The target is a bacterial nuclear transport factor 2 family protein.

Target sequence: MDLRELEAIKRLKYQYLRCLDQKRWEEIATCFTEDATCSYSGGRYAFSGRAAIVDFLRKAMGAPSFHSSHRVHHPEIDFTSPTSAVGVWALEDVVIETRAQITIRGAAWYRDEYVKQDGVWRIRSTGYERTYEEHESRKDRPGLRLTASAWEKVD

Starting nanobody, numbered sequentially along the chain: QVQLVESGGGLVQAGDSLRLSCAASGRTSSIYVVAWFRQAPGKEREFVAAINWSTELPYYADSVRGRFTISKDNAKNTVNLRMNSLKSEDTAIYYCAASTNQGIKYLEPAEEYDYWGQGTQVTVSS

Modelled complex:
């Protein structure tokens, strides 16, 4: 196993998730191959092509009211050739949507495919299926206050 | 220590679907990865698809991506290859292979696999 290549793939995945949470849509595009595909929420949201994926992510997660934290753990990564690999990742995430007044918590498993193009690892395919997902209304908890946000003014 | 038996080959028309099965027996808890390879007359053996035995994460050669699906039936210790939109170029003997070595470097090279089935013929007529 080439540990340098393994760490490069890990850094790619971390970059992808950081870009999601930081709303960095131009940078997240560089994580994908041009022909990349995705299958989010068990296929409910599936797209083909980098531009289509990034457009979906921007529209789904770009609003200032949308706050997310994606954490991935204990990957199992198999190299298929010197320039290709696949990976499984545990995901735990939280979404706070202040316009809809909901908190979403859940766990999922990512199933990814990676290719190395011109010395750079990129996502060829990504997607996840939930193990569980919970929705909680924030309207029923008047003492629950969002006191800090990178995206919107809080009081 | 691991025995593999393929089944499901046959003669089909271009555009048809076919399902191959690879039944694993013996020390199946030791299996790390199962793959399908194929060999056409006069050509070298070629990687088709692989599946990690425990995570069930699949991987496909570019020539079959989007047309073939590899899956595992845990109840039967069987790996299936569903082949859709078959082409004459898919004509080959299909081999199931397994490795019990979690330290293999790459999944595509045939030399990484220690256990092989006898092969099943798939013929796609135009």

All structures and binding changes described here are computed predictions, not experimental observations.

In simulations of the complex, the variant carrying N52T and Y59S binds more favorably than the starting design. Both positions lie in the binder's CDR2 loop. Asn52 hydrogen bonds to target Asp78, whereas Thr52 simply rests against it. Tyr59 covers target Thr80, Ser84 and Val86 and hydrogen bonds to Ser84, while the small Ser59 reaches only Thr80. Elsewhere, binder Thr55 gains contact with target Val88, and binder Leu107 loses contact with target Asp78. These changes, mostly losses, do not readily explain the gain, and neither substitution can be credited alone. Both are carried forward in the running best.

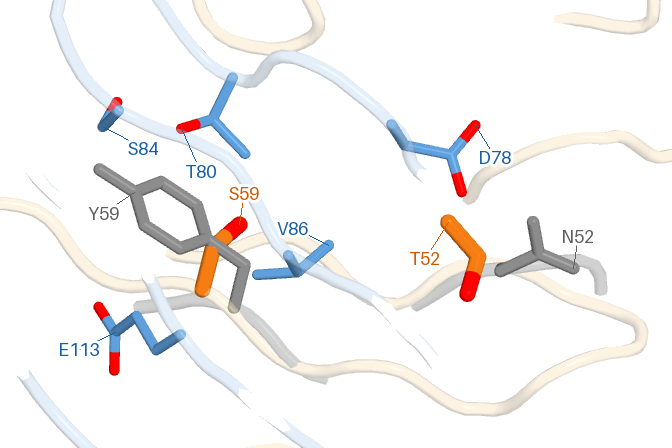
N52T and Y59S near target Asp78, Thr80, Ser84 and Val86, with old side chains in gray, new ones in orange and target residues in blue. Each close-up shows one of several predicted models, with close polar atoms joined by dashes; the text counts only contacts that most of the models share.

When Y106H and L107H are introduced into CDR3 of the running best, predicted binding declines. His106 lies against the same target stretch as the tyrosine, Phe79 through Pro82. His107 keeps the backbone hydrogen bonds to target Phe79 and Thr80 and adds contact with Asp78. Since no partner is lost, the cost may lie in the polar character of histidine at one or both sites. The pair is discarded.

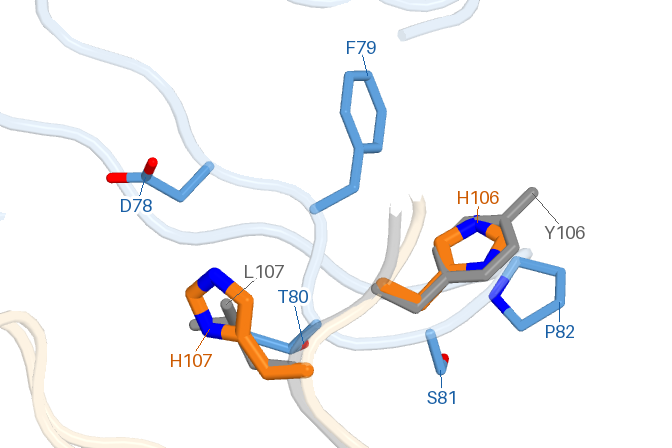
Y106H and L107H beside target Asp78 through Pro82.

Against the target, the Y32K variant is predicted to perform better than the running best. Tyr32, in CDR1, hydrogen bonds to target Asp78, whereas Lys32 has no lasting partner, so direct contacts do not account for the improvement. One possibility is that its positive charge is attracted from a distance to the acidic Asp78. Y32K joins the running best.

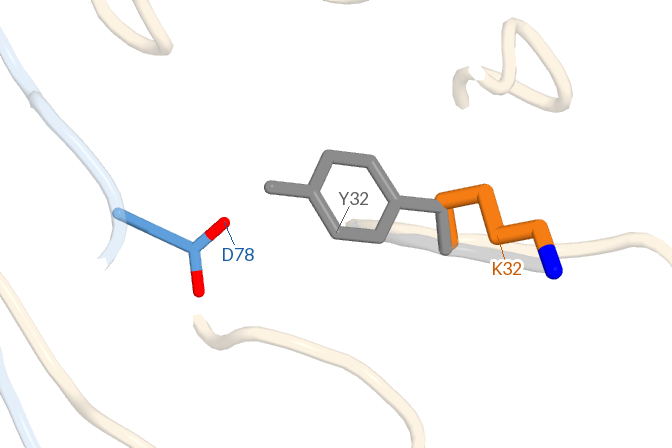
Y32K with target Asp78.

Incorporating P58F is expected to reduce affinity. Pro58, in CDR2, only grazes target Val86, and the phenylalanine merely brushes Val86 and Glu113. Meanwhile, binder Leu57 loses its contact with target Arg111. Proline restricts the backbone, so it may serve to hold this neighbor in place. Pro58 stays.

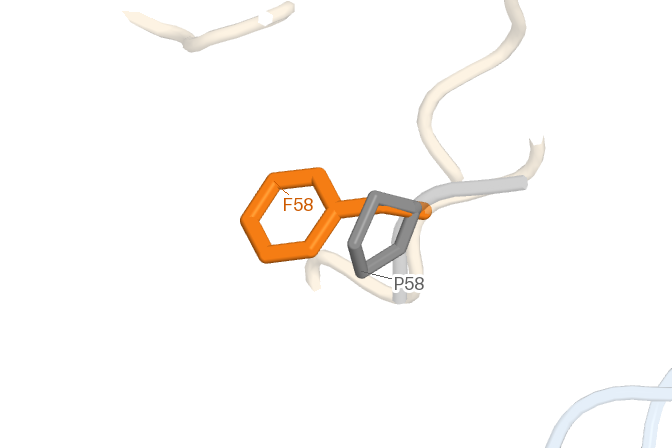
P58F, with no target residue near enough to be drawn.

For this binder, Y106F is roughly neutral for modelled binding. Phenylalanine covers target Phe79, Thr80, Ser81 and Pro82 just as tyrosine does. The two differ only by a hydroxyl group, which therefore appears to contribute little. The running best keeps Tyr106.

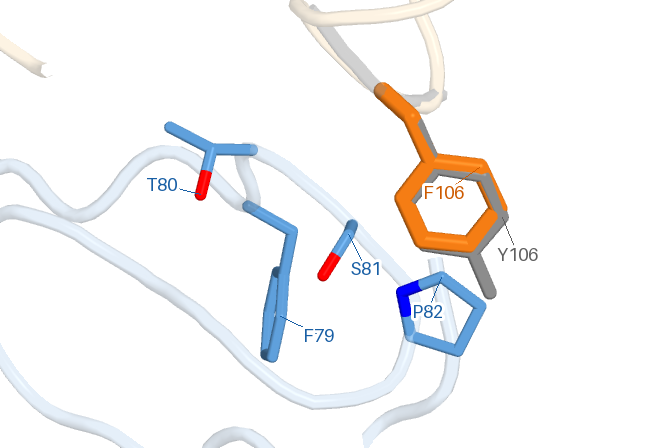
Y106F against target Phe79 through Pro82.

In simulations, the variant with S59Y and Y106G binds far less favorably than the running best. It has no reliable placement on the target, so its contacts cannot be read. S59Y restores the starting residue beside target Thr80, while Y106G removes the ring that covers target Phe79 through Pro82. Losing that ring is a plausible cause, although the pair does not isolate it. Neither is kept.

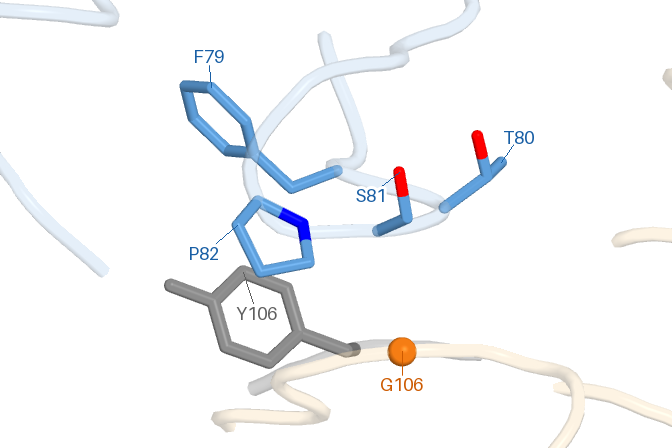
Y106G with target Phe79 through Pro82.

When S59T and Y106G are introduced together, predicted binding falls sharply, and the arrangement of the complex is again uncertain. Threonine adds just a methyl group to the serine that touches target Thr80. Two quite different residues at binder position 59 now give the same result alongside Gly106, which strengthens suspicion of the glycine. The running best is unchanged.

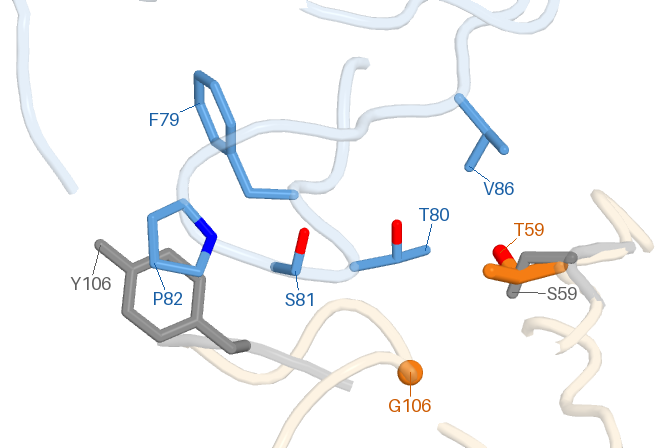
S59T and Y106G laid onto the earlier design's pose, with target Phe79 through Pro82 and Val86.

The variant combining Y106N and E108Y is predicted to perform far worse than the running best. Asn106 only skims target Met1 and Phe79. Tyr108 takes over the target patch from Phe79 to Pro82, but lacks the backbone hydrogen bond that Glu108 makes to Thr80. The binder shifts, and its Thr55 loses hold of target Glu76, Val88 and Arg111. A ring elsewhere in CDR3 thus seems no replacement for one at position 106, and the variant is set aside.

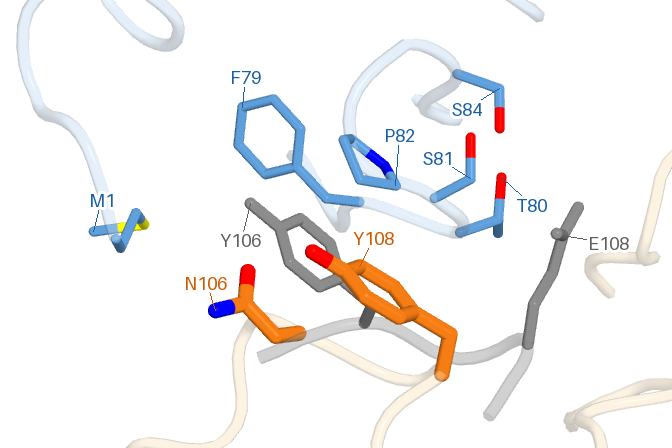
Y106N and E108Y near target Met1, Phe79 through Pro82, and Ser84.

Incorporating T55W and E108L is expected to reduce affinity greatly. In the running best, Thr55 sits against target Glu76 and Val88 and makes a backbone hydrogen bond to Arg111, while binder Glu108 pairs with the backbone of target Thr80. The variant yields no dependable bound structure. Tryptophan may be too bulky for its site, but its effect cannot be separated from that of the leucine. Both are dropped.

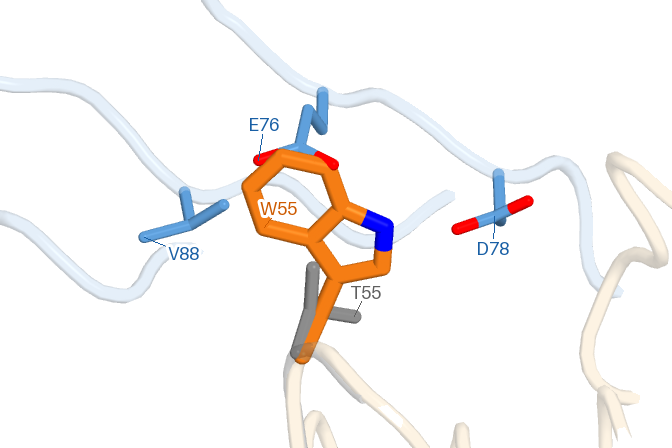
T55W laid onto the earlier design's pose, with target Glu76, Asp78 and Val88.

For this binder, L57F hinders computed binding. Leu57, in CDR2, lies across target strand residues Val86, Gly87, Val88 and Arg111, where the valines offer a natural surface for a hydrophobic side chain. Phenylalanine keeps these partners and extends to target Asp112 and Glu113. The wider reach brings no benefit, perhaps because a flat ring fits less well or crowds acidic groups that prefer water. Leu57 is retained.

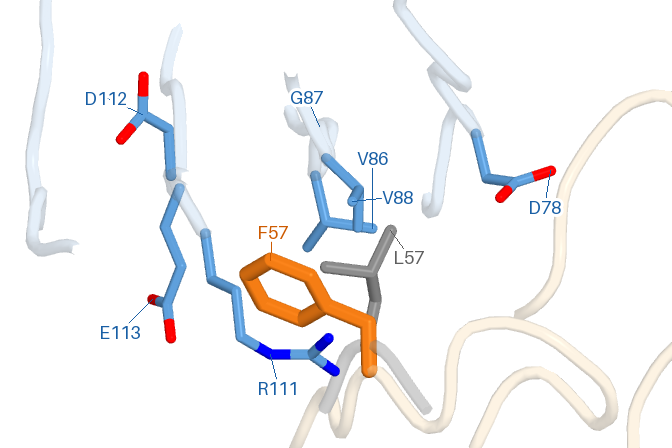
L57F against target Val86 through Val88 and Arg111 through Glu113.

In simulations, the variant with Y106H alone binds far less favorably than the running best. Histidine still touches target Phe79 through Pro82, so the list of partners does not explain the drop. Given that phenylalanine is tolerated, this patch probably favors a larger, less polar ring. The earlier pairing with L107H costs less, hinting that His107 partly compensates in that setting. Tyr106 remains.

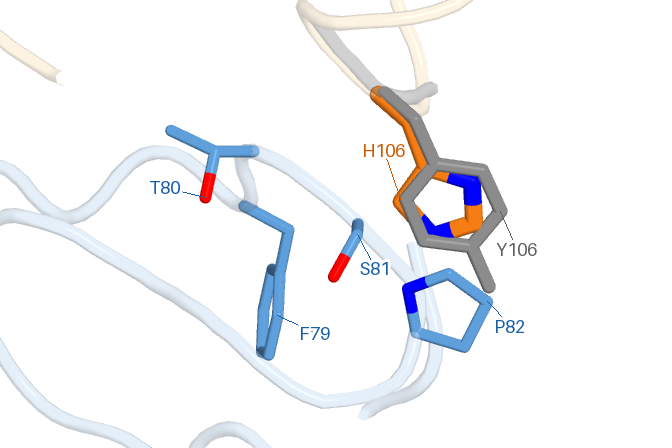
Y106H beside target Phe79 through Pro82.

When E56G is introduced into CDR2, predicted binding holds about steady. Glu56 makes a backbone hydrogen bond to target Arg111, which Gly56 scarcely reaches. However, binder Phe47 gains contact with target Thr80, and binder Thr52 forms a hydrogen bond to target Asp78. These gains may offset the loss, and the glutamate side chain appears dispensable. The substitution is not adopted.

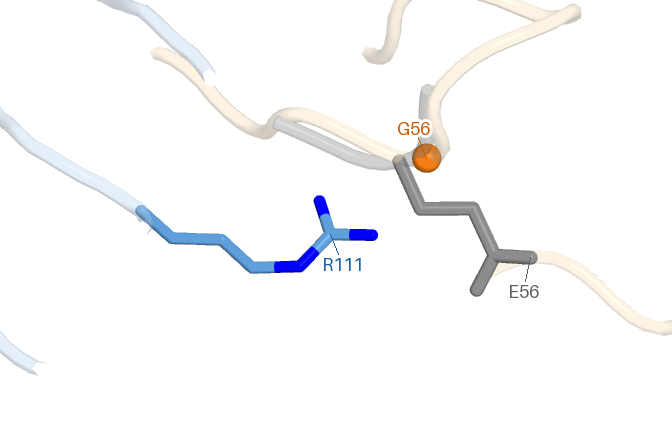
E56G with target Arg111.

Against the target, the variant with L57P and E108Y is predicted to perform much worse, and no trustworthy complex emerges. Proline removes the leucine that covers target Val86 through Val88 and may distort CDR2, while tyrosine might disturb the pairing of CDR3 with target Thr80. Either could be responsible, and neither is carried forward.

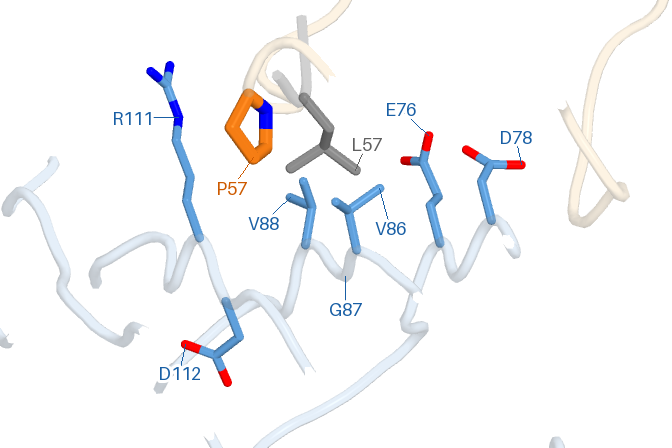
L57P near target Val86 through Val88 and Arg111.

Incorporating L57D and L107Y is expected to weaken affinity severely, leaving the binder's position unresolved. Asp57 would bring a charge to target Val86 and Val88, which is generally costly on a nonpolar surface. Tyr107 would add bulk where the binder's backbone bonds to target Phe79 and Thr80. Both explanations are inferences, and the two leucines stay.

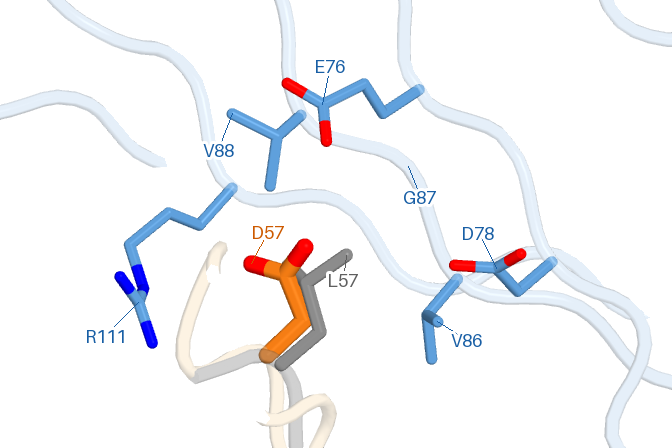
L57D near target Glu76, Asp78, Val86 through Val88, and Arg111.

For this binder, combining T55E with L57V strongly hinders modelled binding. Glu55 preserves the threonine's contacts but places a negative charge close to target Glu76 and Asp78. The shorter Val57 still meets target Val86 through Val88 but no longer reaches Arg111. Repulsion and reduced packing may both contribute, and the pair is rejected.

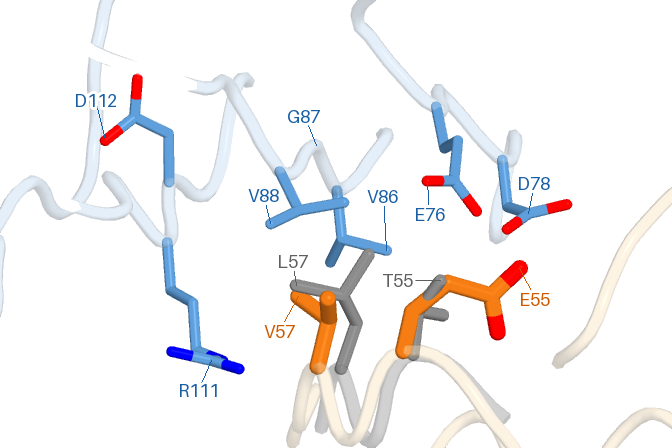
T55E and L57V with target Glu76, Asp78, Val86 through Val88, and Arg111.

The best design overall carries Y32K, N52T and Y59S. Its interface is modelled with confidence, and it is predicted to bind better than the starting nanobody.

Final sequence: QVQLVESGGGLVQAGDSLRLSCAASGRTSSIKVVAWFRQAPGKEREFVAAITWSTELPSYADSVRGRFTISKDNAKNTVNLRMNSLKSEDTAIYYCAASTNQGIKYLEPAEEYDYWGQGTQVTVSS

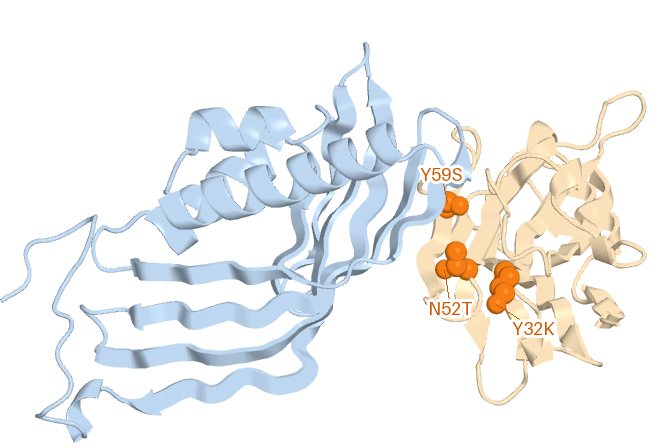
The whole final complex, with the target in pale blue, the binder in pale orange and side chains that differ from the start as orange spheres.

The predictions favor a binder that holds two neighboring parts of this target. In CDR3, position 106 needs a largely nonpolar aromatic ring, tyrosine or phenylalanine, over target Phe79 through Pro82, while binder Leu107 and Glu108 pair with the target backbone at Phe79 and Thr80. In CDR2, the preferred arrangement is leucine at 57 across target Val86 through Val88 and Arg111, proline at 58, and a small, uncharged threonine at 55. Binder framework residues Asp62 and Arg65 add salt bridges to target Arg124 and Glu113, respectively, although no variant tests them.

Around this core, the predictions favor lysine at binder position 32 and the pair Thr52 and Ser59. They disfavor histidine at 106 and phenylalanine at 57 or 58. Evidence from paired substitutions, which is less specific, also argues against glycine or asparagine at 106, bulk or negative charge at 55, proline, aspartate or valine at 57, and tyrosine or leucine at 108.